Mutating a nanobody against an alligator Myb/SANT-like domain

A phenylalanine stood out from one of the target's helices, with nanobody side chains gathered around its ring. That target was a Myb/SANT-like DNA-binding domain-containing protein from Alligator mississippiensis, and the binder was a 112-residue nanobody. However plausible they seem, the structures and binding effects here were computed, not measured.

The target sequence: MSQKAKASSMELTPQEDDTFDACGHNWTQEELEDLINFWSEERIIDRLESRRNKPVYVEIAKGMQVRGHNRDWTQVYCKIKSLRSAFYRAKDANSF

The starting nanobody: EVQLVESGGGLVQAGGSLRLSCVASGINIRNNFNAWYRQPPGNERDWVATIFLGIIDYADSVKGRFTVSRDNAKNTLYLQMNSLEPEDTATYYCWDYIFQIWGQGTLVTVSS

Modelled complex:
């Protein structure tokens, strides 16, 4: 069983960003590692940049579910978007 | 017991080159979200470069002189530093997004 990081209940107030809720909370380190491994496959990474790429997110989510993670395609989509955003914010050195 | 260990720092003359290594243990660094930062003496930590899924972004001050790469067989992230300037003098740190950890740092001193 992966380590369970408790999601901060304070982040889920009614006024918070609804896109955060769409990702699902408590992504474990094991889940993130598996997500990145699926994302990194050559057959996946190029297809994510194409038009009408929903089937690619569904495929990733199916792989996640086979590995025992309870993540659907909308949560996968949202988390991938979140990771891309974090990549461009890394230049803010004091944010870590 | 996830760890990042930097090495390869040292004293080098301006115009010279160094390659820094960041060896990961307890995690697989392949395709991972990693970065290099540096802290000049007496100054705040500055971002140097970020790598994720083969996409690399560099600070303007190092673009064209520094190159990030990964060796998956050795579970190691590299920073190749060319055309070094005294202003590049700093302790260099690697960082991992998934575990939110830093290495201990490796000192680079560039003399004029």
């Amino acid at each position: 069983m992966s380590q369970k990081a408790k999601a901060s209940s304070m982040e889920l107030t009614p006024q918070e960003d609804d896109t955060f809720d769409a990702c699902g909370h408590n992504w474990t380190q094991e889940e993130l590692e598996d997500l990145i491994n699926f994302w990194s496959e050559e057959r996946i990474i190029d297809r994510l940049e194409s038009r009408r790429n929903k089937p690619v997110y569904v495929e990733i989510a199916k792989g996640m579910q086979v590995r025992g993670h309870n993540r659907d395609w909308t949560q996968v989509y949202c988390k991938i978007k979140s990771l891309r955003s974090a990549f461009y914010r890394a230049k803010d050195a004091n944010s870590f | 017991e996830v760890q990042l260990v930097e090495s390869g720092g040292g004293l080098v003359q301006a115009g010279g080159s160094l390659r820094l290594s960041c060896v990961a243990s307890g995690i697989n660094i392949r395709n991972n979200f990693n970065a290099w930062y540096r802290q000049p003496p007496g100054n705040e930590r500055d971002w140097v470069a970020t790598i994720f899924l083969g996409i690399i972004d560099y600070a303007d001050s190092v673009k064209g002189r520094f190159t990030v790469s990964r060796d998956n067989a050795k579970n190691t992230l590299y920073l190749q530093m060319n055309s070094l300037e005294p202003e590049d003098t700093a302790t260099y740190y690697c960082w991992d997004y998934i575990f939110q950890i830093w290495g201990q740092g490796t000192l680079v001193t560039v003399s004029s």

Numbering runs sequentially along each chain, without an antibody scheme. The phenylalanine was target F87, and its neighbors on the binder were F33 from the first binding loop, CDR1, and T50, F52 and I55 from CDR2. Each mutant was built on the best design so far, which I'll call the template, and compared with it.

1. R30→S/F33→W changed CDR1, where R30 had grazed target N37 and F33 had rested on target A86 and F87. The pair likely made the binder, by prediction, far looser than the template. S30 held no steady contact, while W33 kept the old partners and added target A90. But the pose shifted, and binder F52, I55 and W95 each lost a contact. Perhaps the larger ring pushed the nanobody out of place.

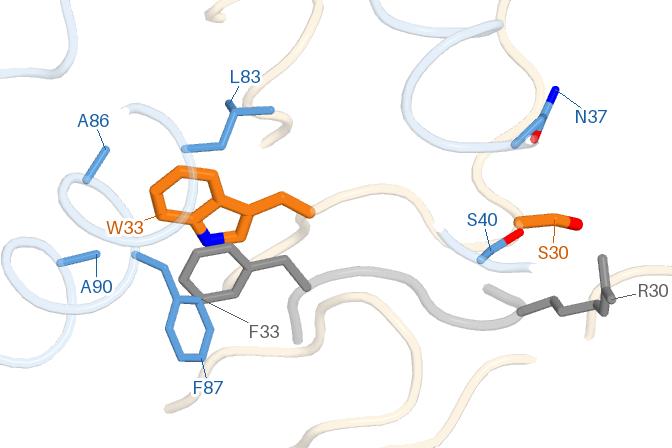
R30→S/F33→W, with old side chains in gray, new ones in orange, and target residues including N37, A86, F87 and A90 in blue. In every panel, a dashed line is a polar contact in that particular model; the text goes by what most predictions agree on, which may be fewer bonds.

2. F33→Y/L53→Y added a hydroxyl to the ring beside target A86 and F87, and replaced a CDR2 leucine that lay against target W39 and S40. Honestly, this mutant looked like a big step backward in predicted binding. It could not be placed reliably on the target, so I had no new contacts to read. Both side chains grew, which made crowding a reasonable guess.

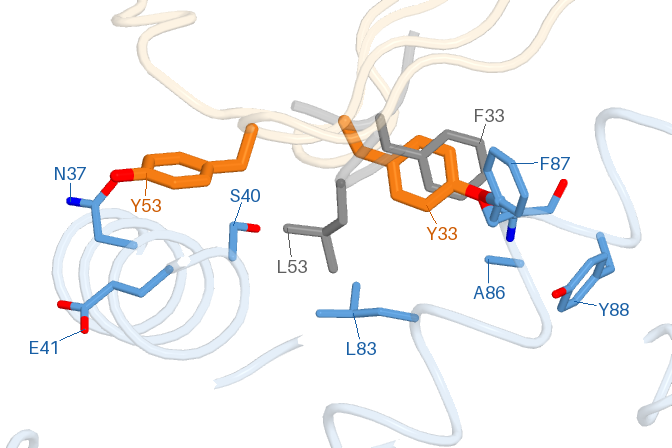
F33→Y/L53→Y, with target S40, A86 and F87.

3. I55→Q put a polar amide in CDR2, where isoleucine had touched target F87. The variant came out as affinity-preserving in the calculation, and the template stayed. Glutamine still met F87, and binder L53 picked up target I45. Apparently this contact did not require a branched, hydrophobic side chain.

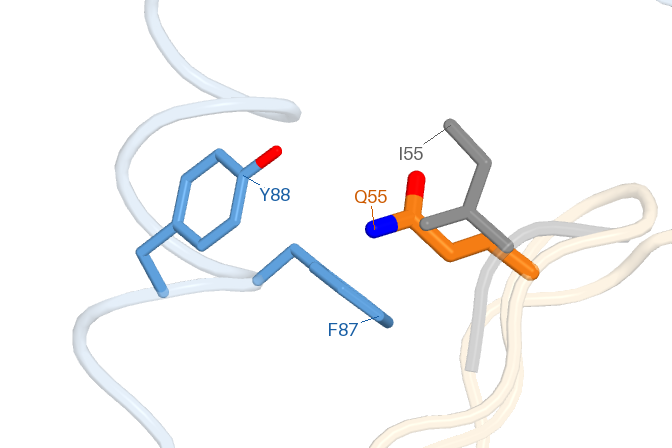
I55→Q, with target F87 and Y88.

4. Y97→L/F99→L removed two rings from CDR3. Y97 had covered target L83 and A86, and F99 had leaned on target Q29 and E33. My read of the prediction: probably a large loss in affinity. No dependable binding arrangement emerged. Leucine is hydrophobic but lacks a ring's broad, flat face, which may have mattered at one of these positions.

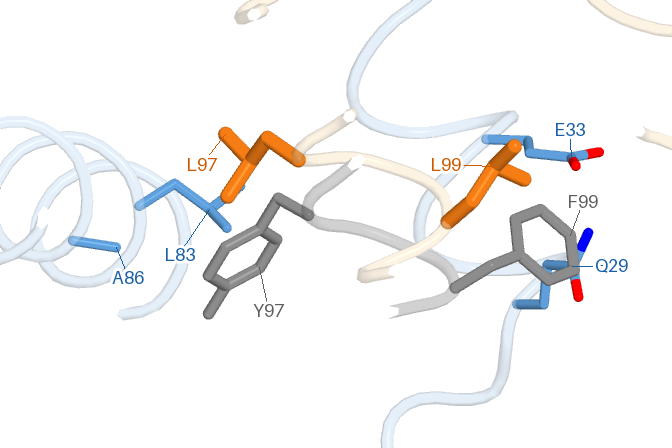
Y97→L/F99→L, with target Q29, E33, L83 and A86.

5. I51→W/F99→Y enlarged a CDR2 residue that only brushed target F87, and gave a hydroxyl to the ring on target Q29 and E33. What this did to modelled binding, relative to the template, was reduce it. Y99 kept both partners and hydrogen-bonded to E33, while W51 made no lasting target contact. Elsewhere, binder N31 let go of target S40, and binder F52 of target I36. I suspected that the bulky tryptophan had disturbed the loops, outweighing the new bond.

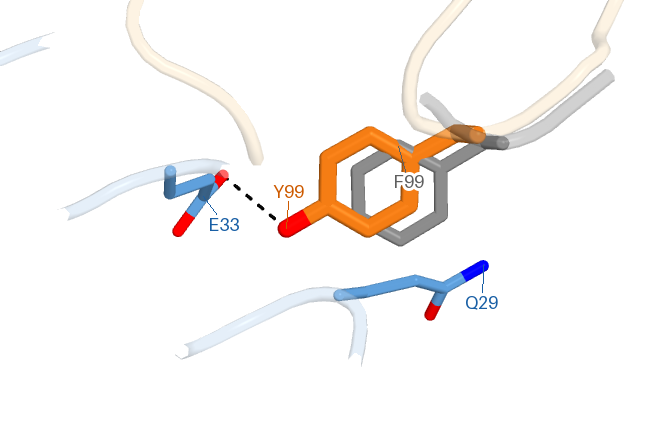
F99→Y, with target Q29 and E33.

6. F52→I/Y97→R replaced a CDR2 ring nestled among target I36, W39, L83 and F87, along with the tyrosine on target L83 and A86. This variant lost a great deal of predicted affinity, and its position on the target became uncertain. A smaller side chain could have left a hollow, and arginine brought charge toward a nonpolar patch. Either might have been enough.

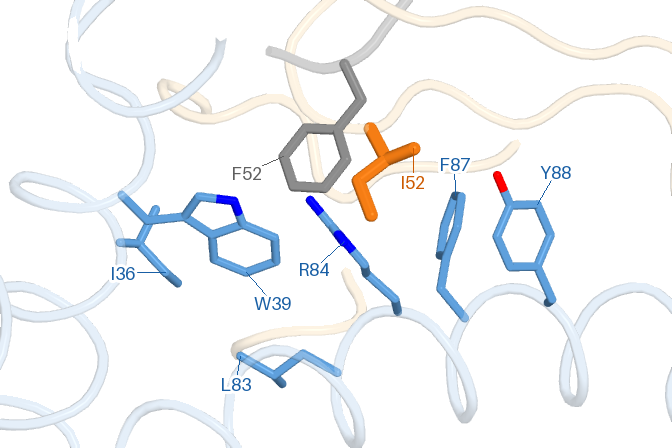
F52→I, with target I36, W39, L83 and F87.

7. F52→V changed only the ring among target I36, W39, L83 and F87. It likely made a much looser binder than the template, according to the calculation. No trustworthy pose resulted, and this time a single mutation was responsible. Valine was presumably too short to span that hydrophobic pocket.

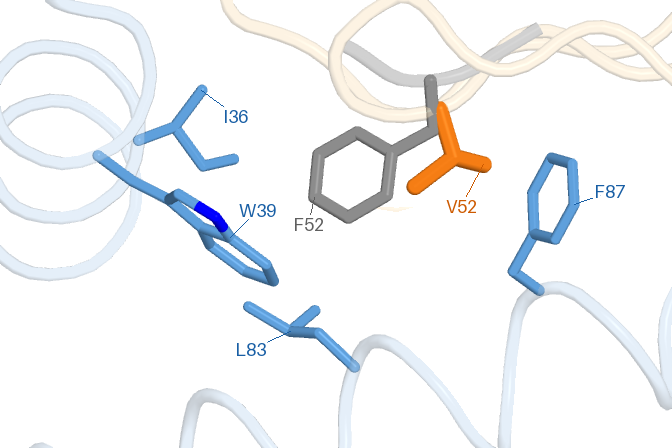
F52→V laid onto the earlier design's pose, with target I36, W39, L83 and F87.

8. T50→N/F52→Y altered the threonine against target F87 and A90, and added a hydroxyl to the phenylalanine in the pocket. Frankly, the modelled mutant looked like a serious setback, with no convincing fit to the target. Burying a polar group is costly unless it finds a hydrogen-bond partner, and either new side chain may have run into that problem.

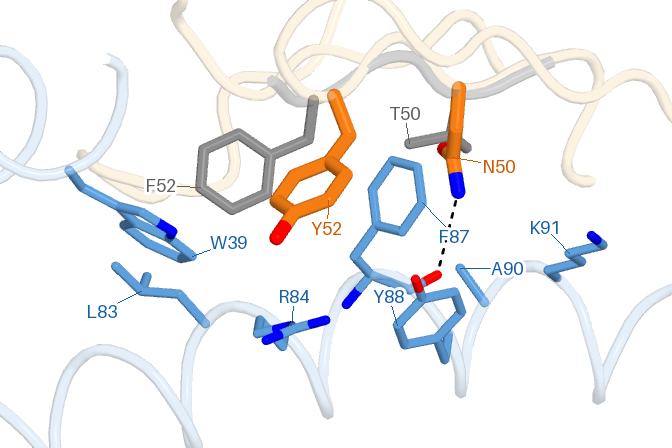
T50→N/F52→Y, with target W39, L83, F87 and A90.

9. I55→V/F99→D trimmed the residue on target F87 and put an acid in place of the ring on target Q29 and E33. The prediction classed this variant as affinity-preserving, and it was not kept. V55 still reached F87, while D99 sat near the like charge of E33. The contacts did not explain why that cost so little, but the ring at binder position 99 appeared dispensable.

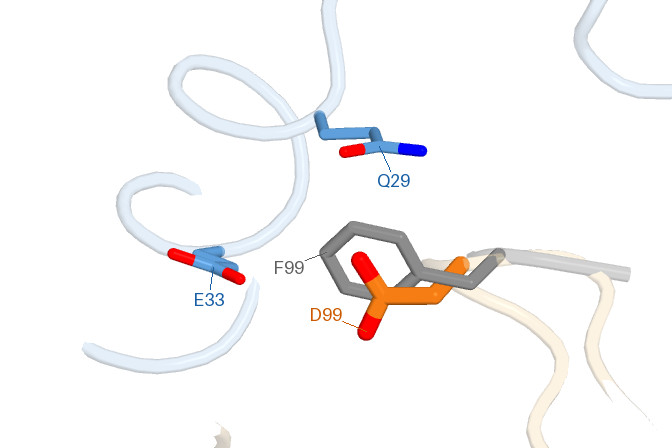
F99→D, with target Q29 and E33.

10. L53→F/I98→S enlarged the leucine on target W39 and S40, and shrank a CDR3 isoleucine lying along target Q29, L32 and I36. Here was my read: probably a steep drop in predicted affinity. The complex was too uncertain to inspect. Serine could hardly have covered the same stretch of helix, though crowding by the new ring was also possible.

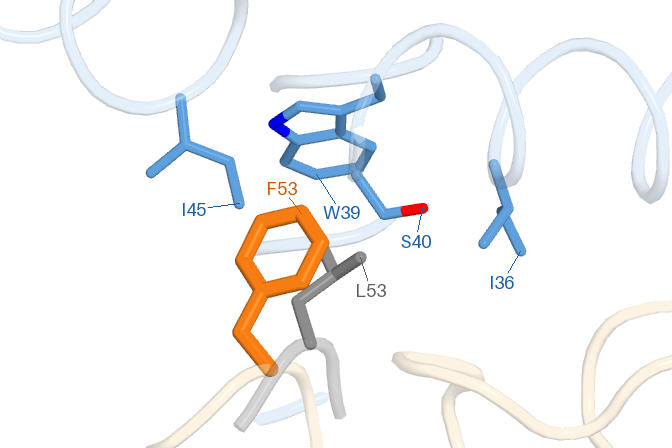
L53→F, with target I36, W39, S40 and I45.

11. I51→V/F52→W shortened the residue that skimmed target F87 and enlarged the ring among target I36, W39, L83 and F87. The effect on computed binding was to cut it sharply. The nanobody found no well-defined placement. Tryptophan may have been too large for the pocket, although the valine's part could not be separated out.

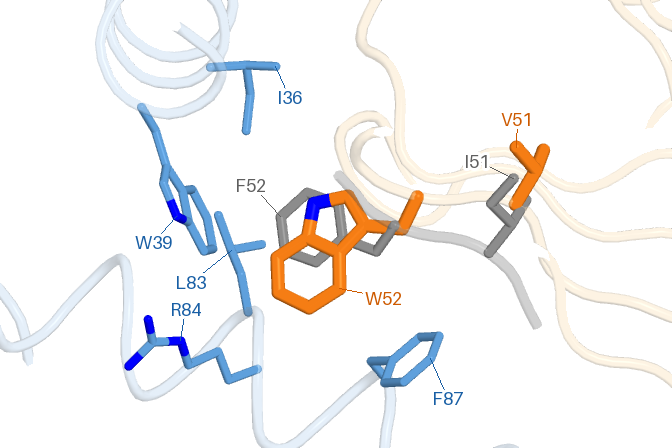
I51→V/F52→W, with target I36, W39, L83 and F87.

12. F33→V/I51→F took away the ring on target A86 and F87, and added one where isoleucine had scarcely reached F87. The variant lost affinity heavily in the prediction, and no reliable pose came with it. Valine may have left the target patch uncovered, or extra bulk at binder position 51 may have distorted CDR2.

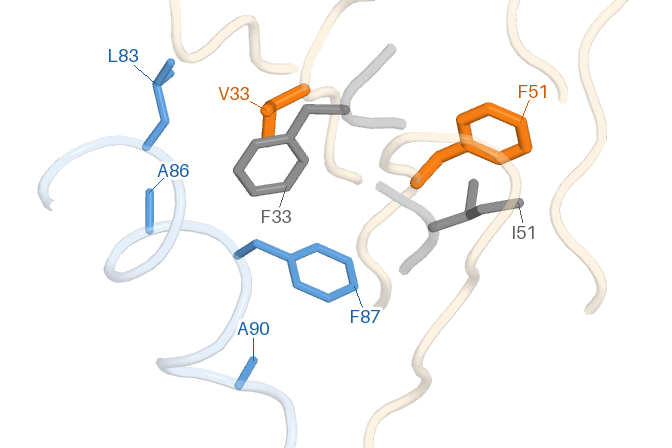
F33→V/I51→F, with target L83, A86, F87 and A90.

13. N31→D turned an amide into an acid in CDR1, where asparagine had touched and hydrogen-bonded to target S40. It likely left the modelled binder neither tighter nor looser, so the starting design remained the template. D31 stayed against S40 without the bond, and binder Y97 slipped off target A86. That hydrogen bond seemed to be worth little, perhaps because water could substitute for it.

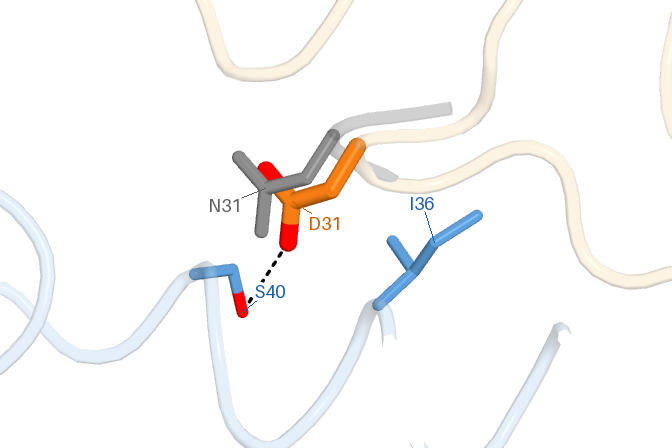
N31→D, with target I36 and S40.

14. I55→K/F99→H replaced two hydrophobic residues, one on target F87 and the other on target Q29 and E33. Honestly, this mutant looked like an improvement in predicted binding, and it became the template. K55 lay against F87 and hydrogen-bonded to target Y88. H99 kept Q29 and hydrogen-bonded to E33, although binder I98 lost Q29. Both new residues offered packing plus a polar partner, so either could have supplied the gain.

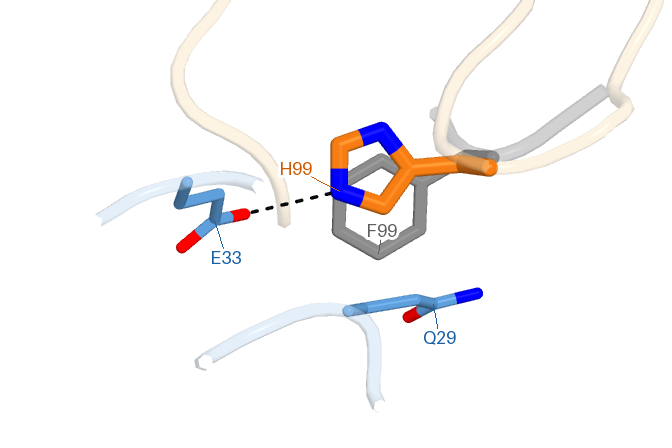
F99→H, with target Q29 and E33.

15. L53→Y/Y97→S changed the leucine on target W39 and S40, and the tyrosine that in this template met target L83, A86 and F96. The variant was predicted to be strongly affinity-lowering, and where it would sit was unclear. Serine probably gave up useful nonpolar contact, and tyrosine may have been too bulky at position 53. As before, neither position was changed alone.

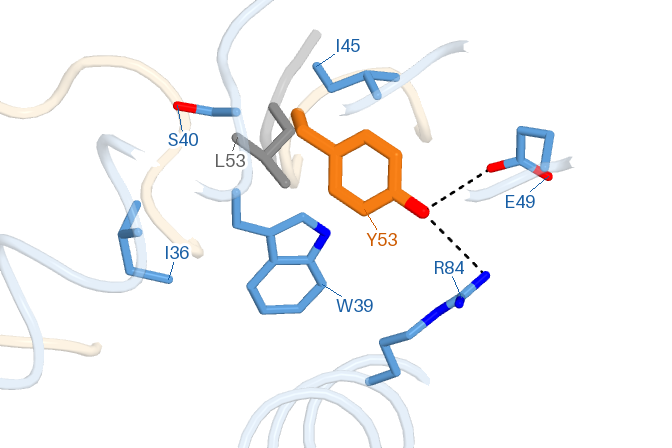
L53→Y, with target I36, W39, S40 and I45.

16. N32→G/K55→A removed a CDR1 side chain that lightly touched target I36, and cut back the lysine contacting target F87 and Y88. My read: probably no real difference in computed affinity, and the template stood. G32 had no stable partner, and A55 kept F87 but lost the bond to Y88. That hinted that H99 had mattered more than K55 in the earlier gain, though the glycine clouded the comparison.

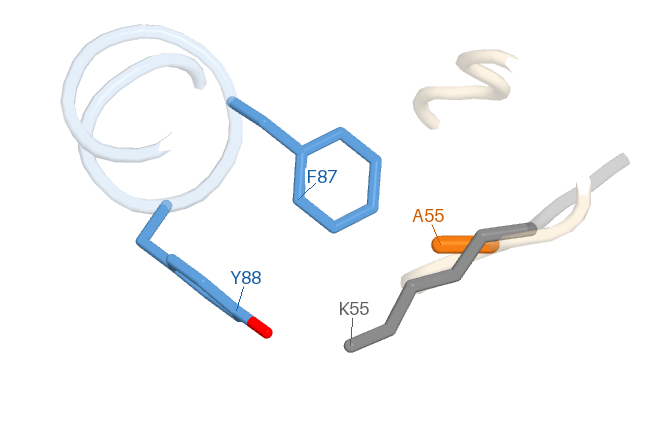
K55→A, with target F87 and Y88.

17. G54→R placed a long, positive side chain in CDR2, where glycine had made no consistent target contact. What it did to predicted binding was improve it, and R54 joined the template. The arginine formed salt bridges with target E42 and D46 and rested on target I45. As a lone mutation it earned the credit, most likely by reaching an acidic patch that glycine could not.

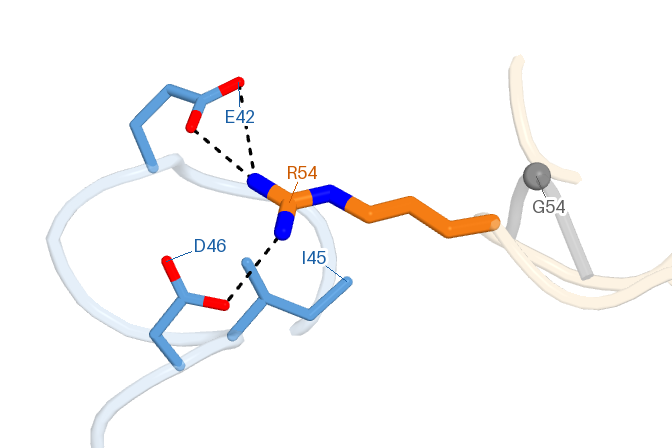
G54→R, with target E42, I45 and D46.

18. N32→R/D57→E lengthened the residue grazing target I36 and a CDR2 aspartate that by now touched target F87. The variant gained predicted affinity, and both mutations were carried forward. R32 settled on I36 and hydrogen-bonded to target N37, E57 met both F87 and target Y88, and binder I98 added target E33. Longer reach plausibly helped, though I could not divide the benefit between the two.

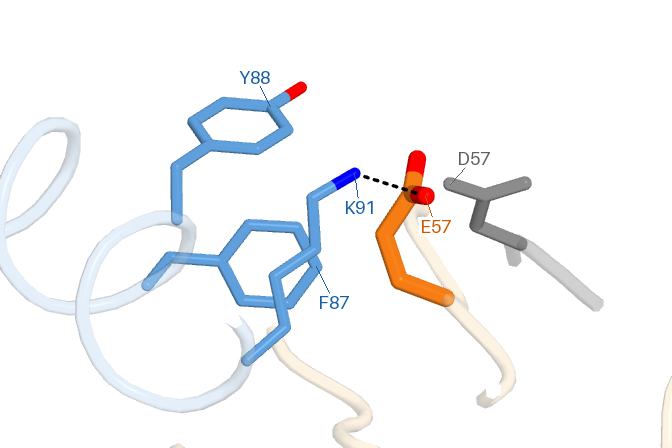
D57→E, with target F87, Y88 and K91.

19. F52→M exchanged the ring among target I36, W39, L83 and F87 for a flexible hydrophobic chain. In the calculation, it likely made the binder far looser than the template. M52 touched target R84, F87 and Y88, having left I36, W39 and L83 behind. It seemed to lie along one helix, whereas phenylalanine had bridged both sides of the pocket.

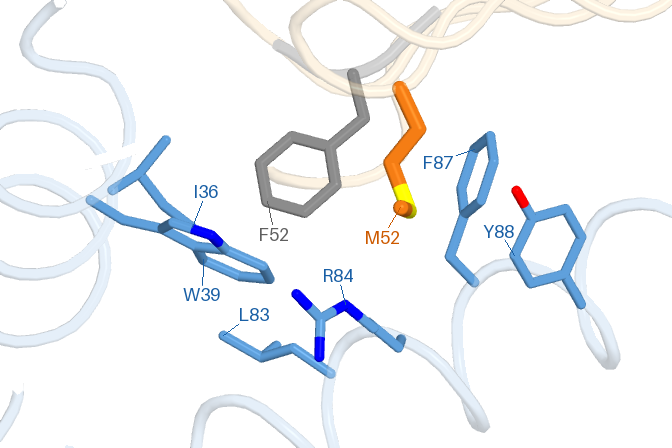
F52→M, with target I36, W39, L83, R84, F87 and Y88.

The best design overall was mutant 18, which carried N32→R/G54→R/I55→K/D57→E/F99→H. It was predicted to bind far better than the starting nanobody, with a confidently modelled interface.

Its sequence: EVQLVESGGGLVQAGGSLRLSCVASGINIRNRFNAWYRQPPGNERDWVATIFLRKIEYADSVKGRFTVSRDNAKNTLYLQMNSLEPEDTATYYCWDYIHQIWGQGTLVTVSS

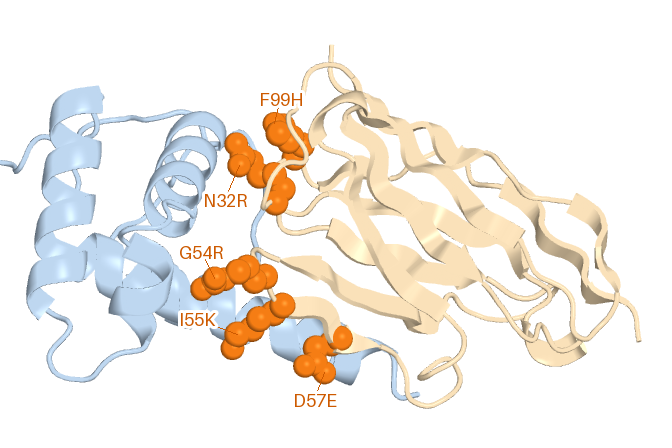
The whole final complex, with the target in pale blue, the binder in pale orange, and side chains that differ from the start as orange spheres.

So what did this target want? Above all, the predictions favored phenylalanine at binder position 52, among target I36, W39, L83 and F87. Valine and methionine each fared badly alone, as did isoleucine, tyrosine and tryptophan in pairs. Around that center, they favored keeping binder F33 on target A86 and F87, binder T50 on target F87, binder L53 on target W39 and S40, binder Y97 on target L83 and A86, and binder I98 along target Q29, L32 and I36. The evidence for those five came only from paired mutations.

At the rim, the predictions favored long or polar side chains matched to nearby partners. The clearest was arginine at binder position 54, whose salt bridge to target D46 persisted in the final design. Binder H99 by target E33, binder R32 by target N37 and binder E57 by target Y88 each arrived as half of a favorable pair. Binder position 55 tolerated varied side chains, and position 31 accepted an acid. The changes to avoid, on these predictions, were resizing the central hydrophobic residues, making them polar, or putting a bulky ring at binder position 51.